# Antibody Fv Mutants Against a PqqD Family Protein

The target was a PqqD family protein from Parasphingorhabdus sp.

Target sequence: MATLRFGKLNLQRSPVSTDFDNKAYAVADGVSWTETGGDLVLFESKNGAYVGLNPTSSAIWRALIQGCSADEIVEKLVEQFNAETEILNQDVAQFLDQMVSRGLVLEIT

Starting Fv, numbered sequentially along each chain: VH: QVQLQESGPGLVKPSQTLSLTCTVSGYSEETIYRDNWIRQHPGKGLEWIGYIFYNGRTYYNPSLKSRVTISRDTSKNQFSLKLSSVTAADTAVYYCARKEEKIWYWGQGTLVTVSS VL: DVVMTQSPLSLPVTLGQPASISCRSSQSLLFSVDFYELEWFQQRPGQSPRLLIYGALNRASGVPDRFSGSGSGTDFTLKISRVEAEDVGVYYCYQKVTHPRTFGQGTKLEIK

Predicted structure:
Amino acid sequence: MATLRFGKLNLQRSPVSTDFDNKAYAVADGVSWTETGGDLVLFESKNGAYVGLNPTSSAIWRALIQGCSADEIVEKLVEQFNAETEILNQDVAQFLDQMVSRGLVLEIT
Amino acid sequence: QVQLQESGPGLVKPSQTLSLTCTVSGYSEETIYRDNWIRQHPGKGLEWIGYIFYNGRTYYNPSLKSRVTISRDTSKNQFSLKLSSVTAADTAVYYCARKEEKIWYWGQGTLVTVSS
Amino acid sequence: DVVMTQSPLSLPVTLGQPASISCRSSQSLLFSVDFYELEWFQQRPGQSPRLLIYGALNRASGVPDRFSGSGSGTDFTLKISRVEAEDVGVYYCYQKVTHPRTFGQGTKLEIK
Repeated sequence: MATLRFGKLNLQRSPVSTDFDNKAYAVADGVSWTETGGDLVLFESKNGAYVGLNPTSSAIWRALIQGCSADEIVEKLVEQFNAETEILNQDVAQFLDQMVSRGLVLEIT
Repeated sequence: QVQLQESGPGLVKPSQTLSLTCTVSGYSEETIYRDNWIRQHPGKGLEWIGYIFYNGRTYYNPSLKSRVTISRDTSKNQFSLKLSSVTAADTAVYYCARKEEKIWYWGQGTLVTVSS
Repeated sequence: DVVMTQSPLSLPVTLGQPASISCRSSQSLLFSVDFYELEWFQQRPGQSPRLLIYGALNRASGVPDRFSGSGSGTDFTLKISRVEAEDVGVYYCYQKVTHPRTFGQGTKLEIK
């Protein structure tokens, strides 16, 4: 399960979170999704896997499919939540890293 | 307290390039923001022209894409609009506006008239 | 492009009475639960626009509590509980779910 944690994370920011400017992300082929009670469930057809997203991860995913950059996603999260920008940068970076490592999202240079 | 002020010619001839500068003054702790250009034709509503994101990435209204350039000079705290090949249809009040986290700062607007 | 449709386009209101402005989008503006990528702006005569509501539901800093936003999905409403003389102007909804950013046509509020 992909999960973001707000207010719990280490206050030290990830050194790589500011590098979002140089990276783009796209949903991988063979990934589909459906809404379930306001949350998303992803289906990855290659492995037949289901991945449930919590509310925050679902918001990040919705912004990704609308073509938002990671910077834009952080801005949208900052607008909604009272967490510090550095924490939200780290959360988005961790989410994207997990999605890329699972083959659900592709990093595009 | 961020303040924005538009500057540039109020009259531009058809086929020329409309060029406006927005000067940003004051201080904000916010590091993520969008610097917008928005216009309003006489007696009409608001039209988004585009913005430049804090990291330099630009986004333009497709209806104007081939004619519009937005740029930034961080050393002068300025961002600029260039709109090429103008016609009378480009006559409008032009606003610069900065969108921060939960705050919009707007310039006072400047009327640009395109006329021979 | 996301089309934003406001109604009514002209709204005469008696001073002290409520006012309601509708905005409908051509696609969902959902970002997260109870947070939609929709904003409401007020433009008083001769002035620049001013943010009233963000996230469809949240009053911006310094905005009087007689203003409120509601709605979900594609249907949104701005309400003024008791119209004051200073509320005269044009009101715009604005979507920021995707590019290009788009405004509604505007609703002109007048005191009759």

All structures and effects on binding were computed, not measured.

## Light valine 97 to phenylalanine

Light Val97, in CDR-L3, rested against target Gln66. Its change to phenylalanine amounted to a large downgrade in predicted binding, and the starting design remained the baseline. The mutant could not be placed reliably, perhaps because the ring was too bulky for this site.

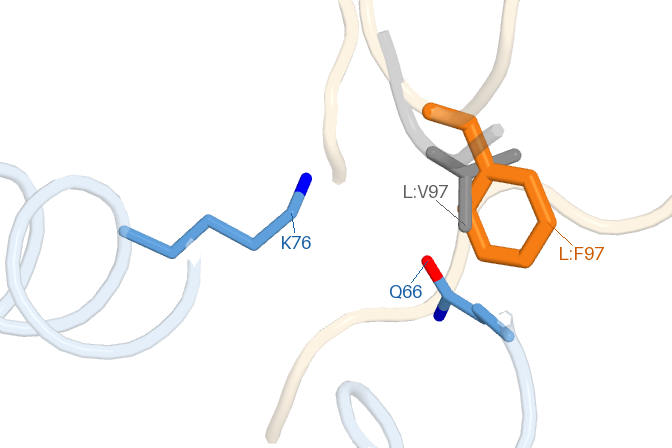
Light valine 97 to phenylalanine near target Gln66 and Lys76, with the old side chain gray, the new one orange and target residues blue. Only one of the repeated predictions is pictured each time, with dashes for its possible hydrogen bonds; the text goes by what most predictions agree on, which may be fewer bonds.

## Heavy lysine 102 to aspartate, light phenylalanine 35 to leucine

Heavy Lys102 touched target Glu79 and hydrogen-bonded to Asn82, while light Phe35 lay against target Glu79 and Gln80. In a word, predicted binding was worse, and by a wide margin. No dependable pose emerged. Aspartate may have repelled target Glu79, or leucine covered too little surface.

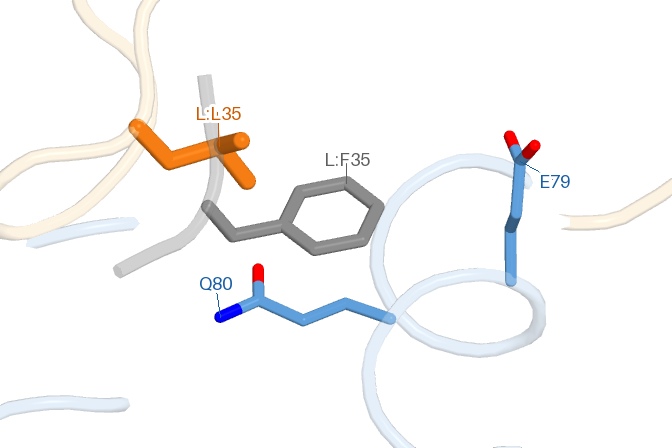
Light phenylalanine 35 to leucine, with target Glu79 and Gln80.

## Heavy glutamate 101 to aspartate, light phenylalanine 31 to tryptophan

Heavy Glu101 touched target Val78, and light Phe31 contacted target Ala59, Lys76 and Leu77. With both changes, the binder was predicted to bind about the same, and neither was kept. Aspartate still reached Val78. Tryptophan exchanged Leu77 for target Ala63 and hydrogen-bonded to Gln80, so gains and losses may have balanced.

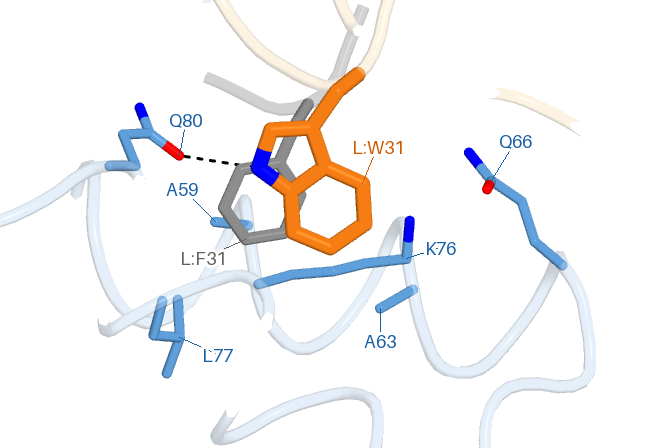
Light phenylalanine 31 to tryptophan, with target Ala59, Ala63, Lys76, Leu77 and Gln80.

## Heavy isoleucine 32 to tyrosine

Heavy Ile32, in CDR-H1, met target Glu75 and Thr85. The tyrosine mutant outperformed the baseline in predicted binding and replaced it. Tyrosine additionally covered target Asp71 and Val74 and hydrogen-bonded to Asn89. Its reach and hydroxyl probably outweighed the loss of CDR-H2 contacts with target Asp21.

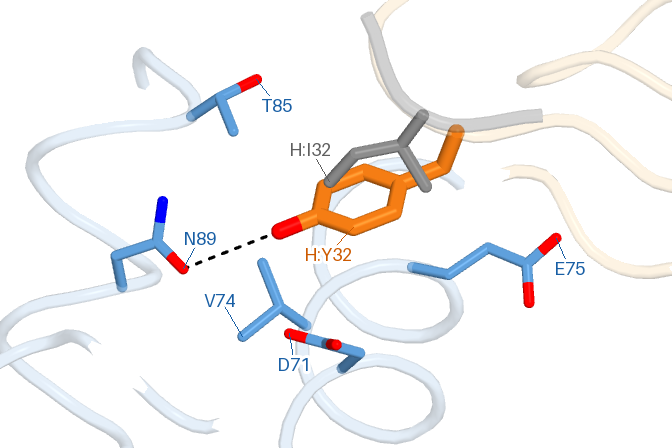
Heavy isoleucine 32 to tyrosine, with target Asp71, Val74, Glu75, Thr85 and Asn89.

## Heavy lysine 99 to leucine, light leucine 30 to glycine, light phenylalanine 31 to isoleucine

Heavy Lys99 formed a salt bridge with target Glu79, light Leu30 touched target Arg62, and light Phe31 sat among target Ala59, Ala63, Lys76 and Leu77. The combination was a severe downgrade to predicted binding and was discarded. Its placement was uncertain. Losing either the charge pair or CDR-L1 bulk could have been responsible.

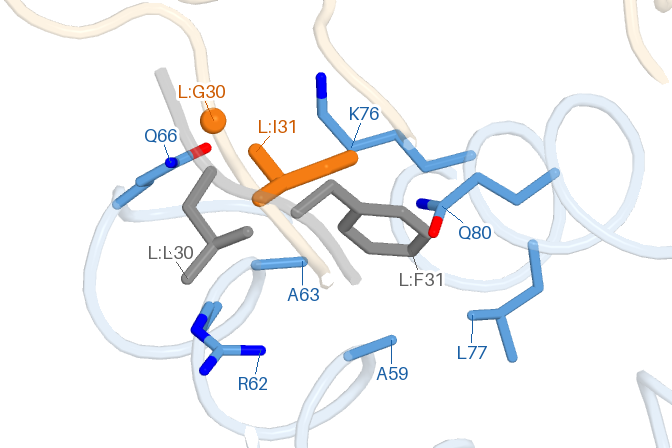
Light leucine 30 to glycine and phenylalanine 31 to isoleucine, with target Ala59, Arg62, Ala63 and Lys76.

## Heavy tyrosine 32 to tryptophan

Heavy Tyr32 spanned target Asp71, Val74, Glu75 and Thr85 and hydrogen-bonded to Asn89. The predicted result with tryptophan was, in short, worse, so tyrosine stayed. Tryptophan touched the same residues but lacked the hydrogen bond, suggesting that the hydroxyl mattered more than a larger ring.

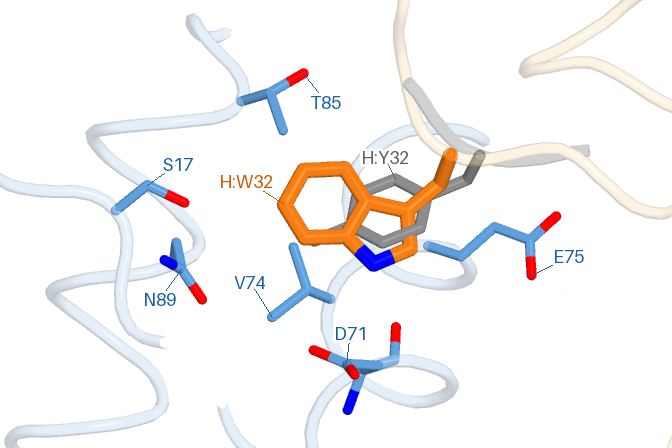
Heavy tyrosine 32 to tryptophan, with target Asp71, Val74, Glu75, Thr85 and Asn89.

## Heavy tyrosine 32 to proline, arginine 34 to tyrosine, lysine 99 to alanine

Heavy Tyr32 reached target Asn89, heavy Arg34 paired with target Glu72 and Glu75, and heavy Lys99 paired with target Glu79. With these changes, the binder was expected to bind far worse, and the baseline stood. The complex could not be modelled with confidence. Removing positive charge opposite an acidic helix may have contributed, as may proline distorting the loop.

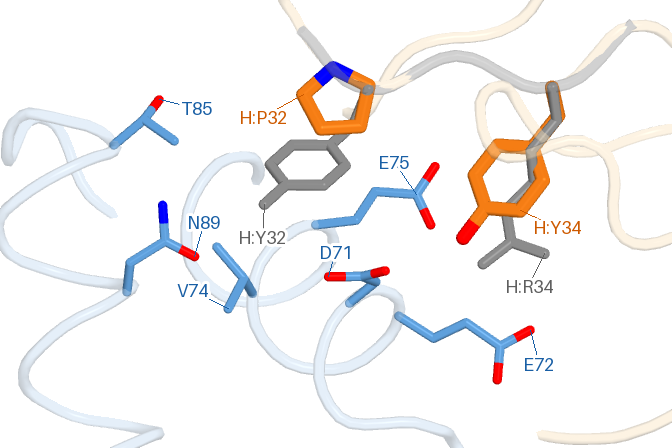
Heavy tyrosine 32 to proline and arginine 34 to tyrosine, laid onto the earlier design's pose, with target Asp71, Glu72, Glu75 and Asn89.

## Heavy lysine 102 to arginine, light phenylalanine 31 to leucine

Heavy Lys102, in CDR-H3, engaged target Glu79 and Asn82, and light Phe31, in CDR-L1, covered the target patch around Ala59 and Lys76. This mutant performed better than the baseline in the predictions, and both changes were carried forward. Arginine retained lysine's contacts and added hydrogen bonds to the backbone of target Glu79 and Gln80. Leucine kept Ala59 and Lys76 but gave up Ala63 and Leu77. Arginine's additional donors offered a plausible explanation, although neither change was tested alone.

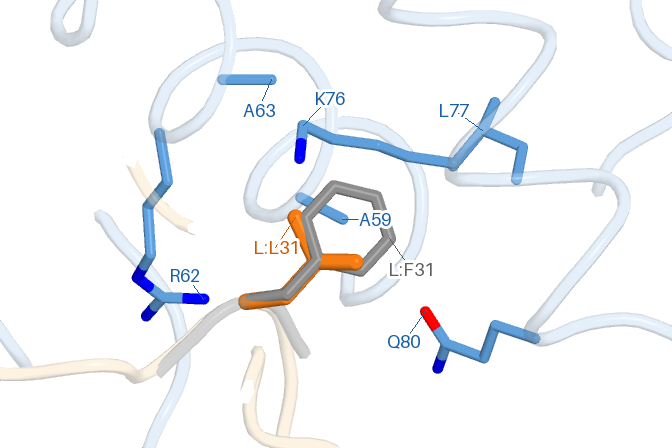
Light phenylalanine 31 to leucine, with target Ala59, Arg62, Ala63, Lys76 and Leu77.

## Heavy phenylalanine 53 to tryptophan, heavy glutamate 101 to tyrosine, light serine 32 to arginine

Heavy Phe53 lay across target Asp71, Glu72 and Glu75, heavy Glu101 touched target Val78, and light Ser32 hydrogen-bonded to target Gln80. The set proved a large downgrade to predicted binding and was dropped. Tryptophan hydrogen-bonded to target Glu75, tyrosine to target Thr85, and arginine leaned on target Ala59, Gln80 and Phe81. However, hydrogen bonds from light 32, heavy Tyr59 and heavy Arg102 to target Gln80, Glu72 and Asn82, respectively, disappeared. The combined bulk may have shifted the fit.

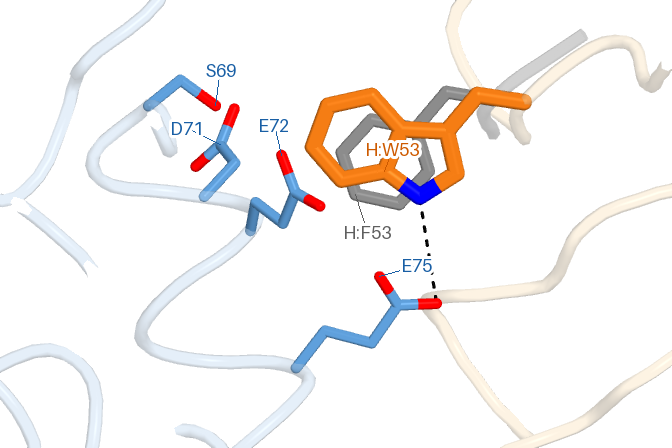
Heavy phenylalanine 53 to tryptophan, with target Asp71, Glu72 and Glu75.

## Light leucine 31 to threonine

Light Leu31 contacted target Ala59 and Lys76, and its backbone hydrogen-bonded to target Arg62. Put briefly, predicted binding with threonine was far worse, and leucine stayed. Threonine only grazed target Arg62 and Gln80, and the salt bridge from heavy Arg34 to target Glu72 was lost too. A short, polar side chain probably could not fill this largely nonpolar site.

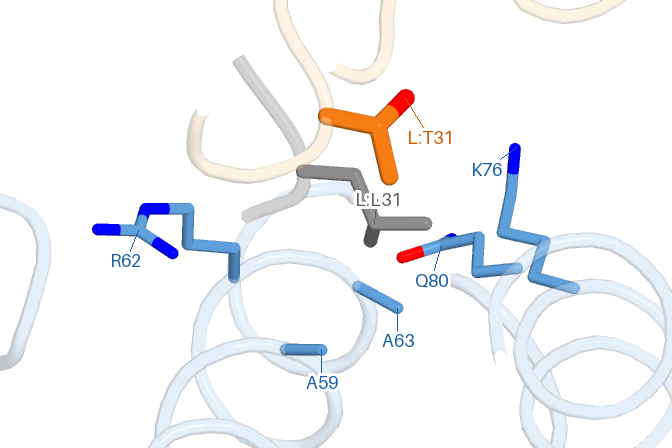
Light leucine 31 to threonine, with target Ala59, Arg62, Lys76 and Gln80.

## Light leucine 30 to isoleucine

Light Leu30 rested against target Arg62. With isoleucine in place, the binder was predicted to bind better, and this mutant became the baseline. Isoleucine touched the same residue, so the contacts did not explain the gain.

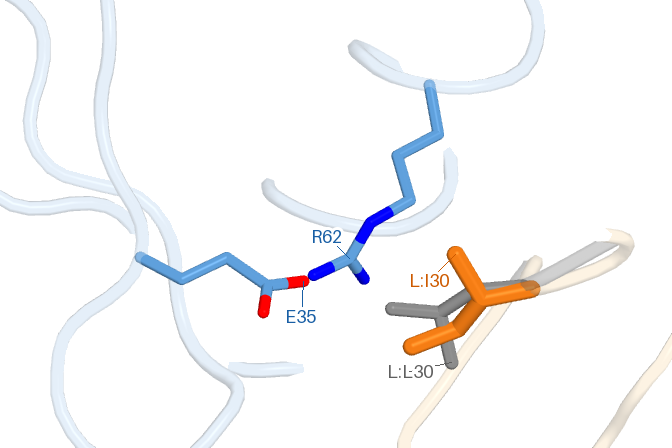
Light leucine 30 to isoleucine, with target Glu35 and Arg62.

## Heavy glutamate 101 to valine

Heavy Glu101 touched target Val78. The valine mutant performed on par with the baseline in predicted binding and was not kept. Valine contacted target Val78 and Glu79, while heavy Tyr32 left target Thr85. The acidic group appeared dispensable here.

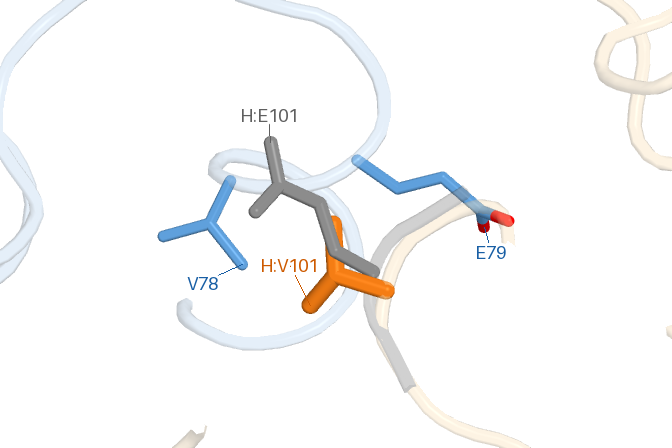
Heavy glutamate 101 to valine, with target Val78 and Glu79.

## Heavy tyrosine 32 to isoleucine, arginine 34 to serine, glutamate 101 to tyrosine

Heavy Tyr32 extended from target Asp71 to Asn89, heavy Arg34 paired with target Glu72 and Glu75, and heavy Glu101 met target Val78. Together, the changes were an upgrade to predicted binding and formed the new baseline. The restored isoleucine touched only target Glu75 and Thr85, and serine made no lasting contact. Tyrosine covered target Val78, Glu79 and Asn82, hydrogen-bonding to the last. In CDR-H2, heavy Tyr51 gained a hydrogen bond to target Glu72, and heavy Asn55 and Arg57 engaged target Asp71. Smaller CDR-H1 side chains may have let the neighboring loop settle, but no single change could be credited.

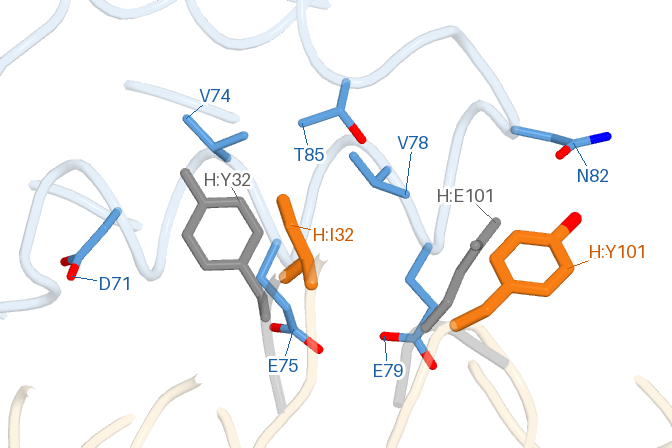
Heavy tyrosine 32 to isoleucine and glutamate 101 to tyrosine, with target Glu75, Val78, Glu79, Asn82 and Thr85.

## Heavy arginine 57 to tryptophan

Heavy Arg57 formed a salt bridge with target Asp71. The predicted effect of tryptophan was, in a word, neutral, and arginine was retained. Tryptophan lay against target Asn22, while heavy Tyr54 gained a hydrogen bond to Asp71, possibly compensating for the lost charge pair.

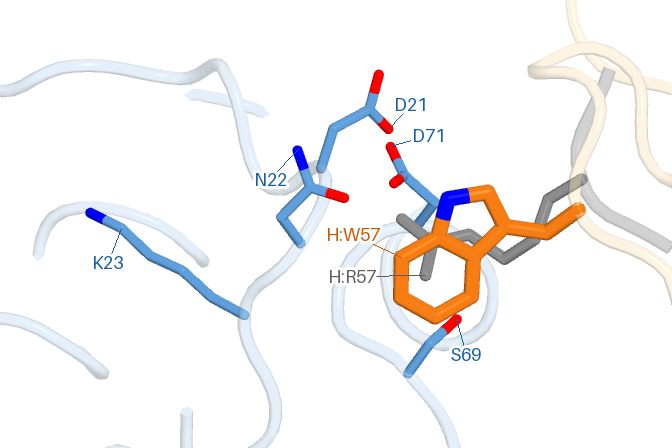
Heavy arginine 57 to tryptophan, with target Asn22 and Asp71.

## Heavy tyrosine 59 to histidine, tyrosine 101 to valine

Heavy Tyr59 hydrogen-bonded to target Ser69 and touched Glu72, and heavy Tyr101 covered target Val78, Glu79 and Asn82. With both changes, the binder was expected to bind about equally well, and the baseline held. Histidine hydrogen-bonded to target Glu72, and valine kept only Val78. Renewed contact between heavy Arg102 and target Glu79 may have offset the losses.

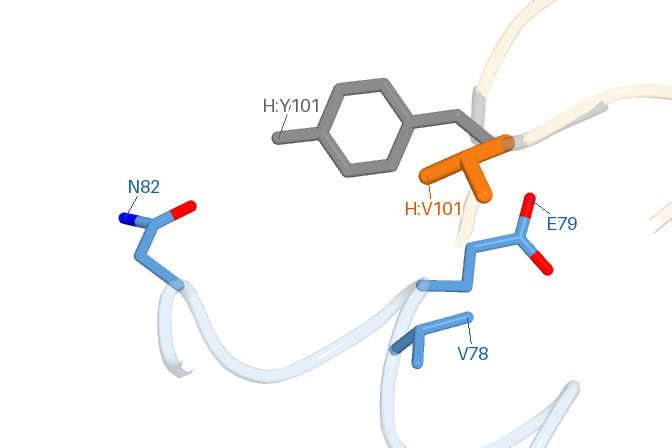
Heavy tyrosine 101 to valine, with target Val78, Glu79 and Asn82.

## Final design and target preferences

The best design differed from the start by heavy Ser34, Tyr101 and Arg102 and light Ile30 and Leu31. It was predicted to bind far better, through a confidently modelled interface.

Final sequence: VH: QVQLQESGPGLVKPSQTLSLTCTVSGYSEETIYSDNWIRQHPGKGLEWIGYIFYNGRTYYNPSLKSRVTISRDTSKNQFSLKLSSVTAADTAVYYCARKEYRIWYWGQGTLVTVSS VL: DVVMTQSPLSLPVTLGQPASISCRSSQSLILSVDFYELEWFQQRPGQSPRLLIYGALNRASGVPDRFSGSGSGTDFTLKISRVEAEDVGVYYCYQKVTHPRTFGQGTKLEIK

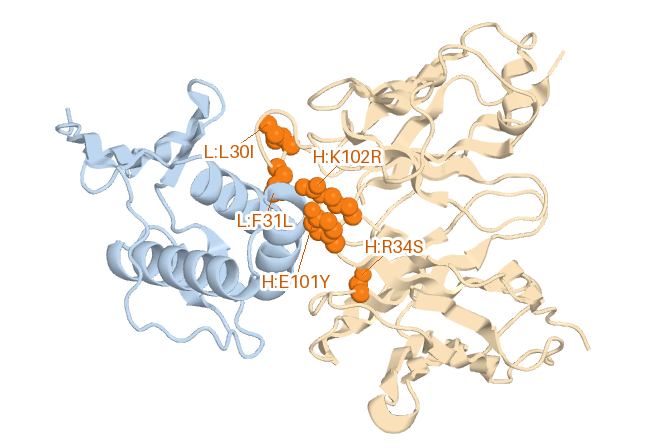
The final complex, with the target pale blue, the binder pale orange and side chains that differ from the start as orange spheres.

The predictions favored positive charges and hydrogen-bond donors along the target's acidic helix. Heavy Lys99 and light Lys96 paired with target Glu79, light Arg101 with Glu72, and heavy Arg102 bonded to the backbone of Glu79 and Gln80, while light Glu37 complemented target Lys76. Aromatic rings at heavy 53 and light 35 covered the same helix. Not every salt bridge was needed, since those of heavy Arg34 and Arg57 could be given up when other contacts formed.

Near target Ala59 and Arg62, the predictions favored isoleucine at light 30 and a sizeable hydrophobic residue such as leucine at light 31. Heavy 101 tolerated varied side chains against target Val78. Heavy 32 did best with tyrosine among single changes, although isoleucine served alongside heavy Ser34 and Tyr101.

The predictions disfavored threonine at light 31, phenylalanine at light 97 and tryptophan at heavy 32. Removing heavy Lys99, placing an acid at heavy 102 and enlarging heavy 53 and light 32 together also appeared risky, though each was tested only alongside other changes.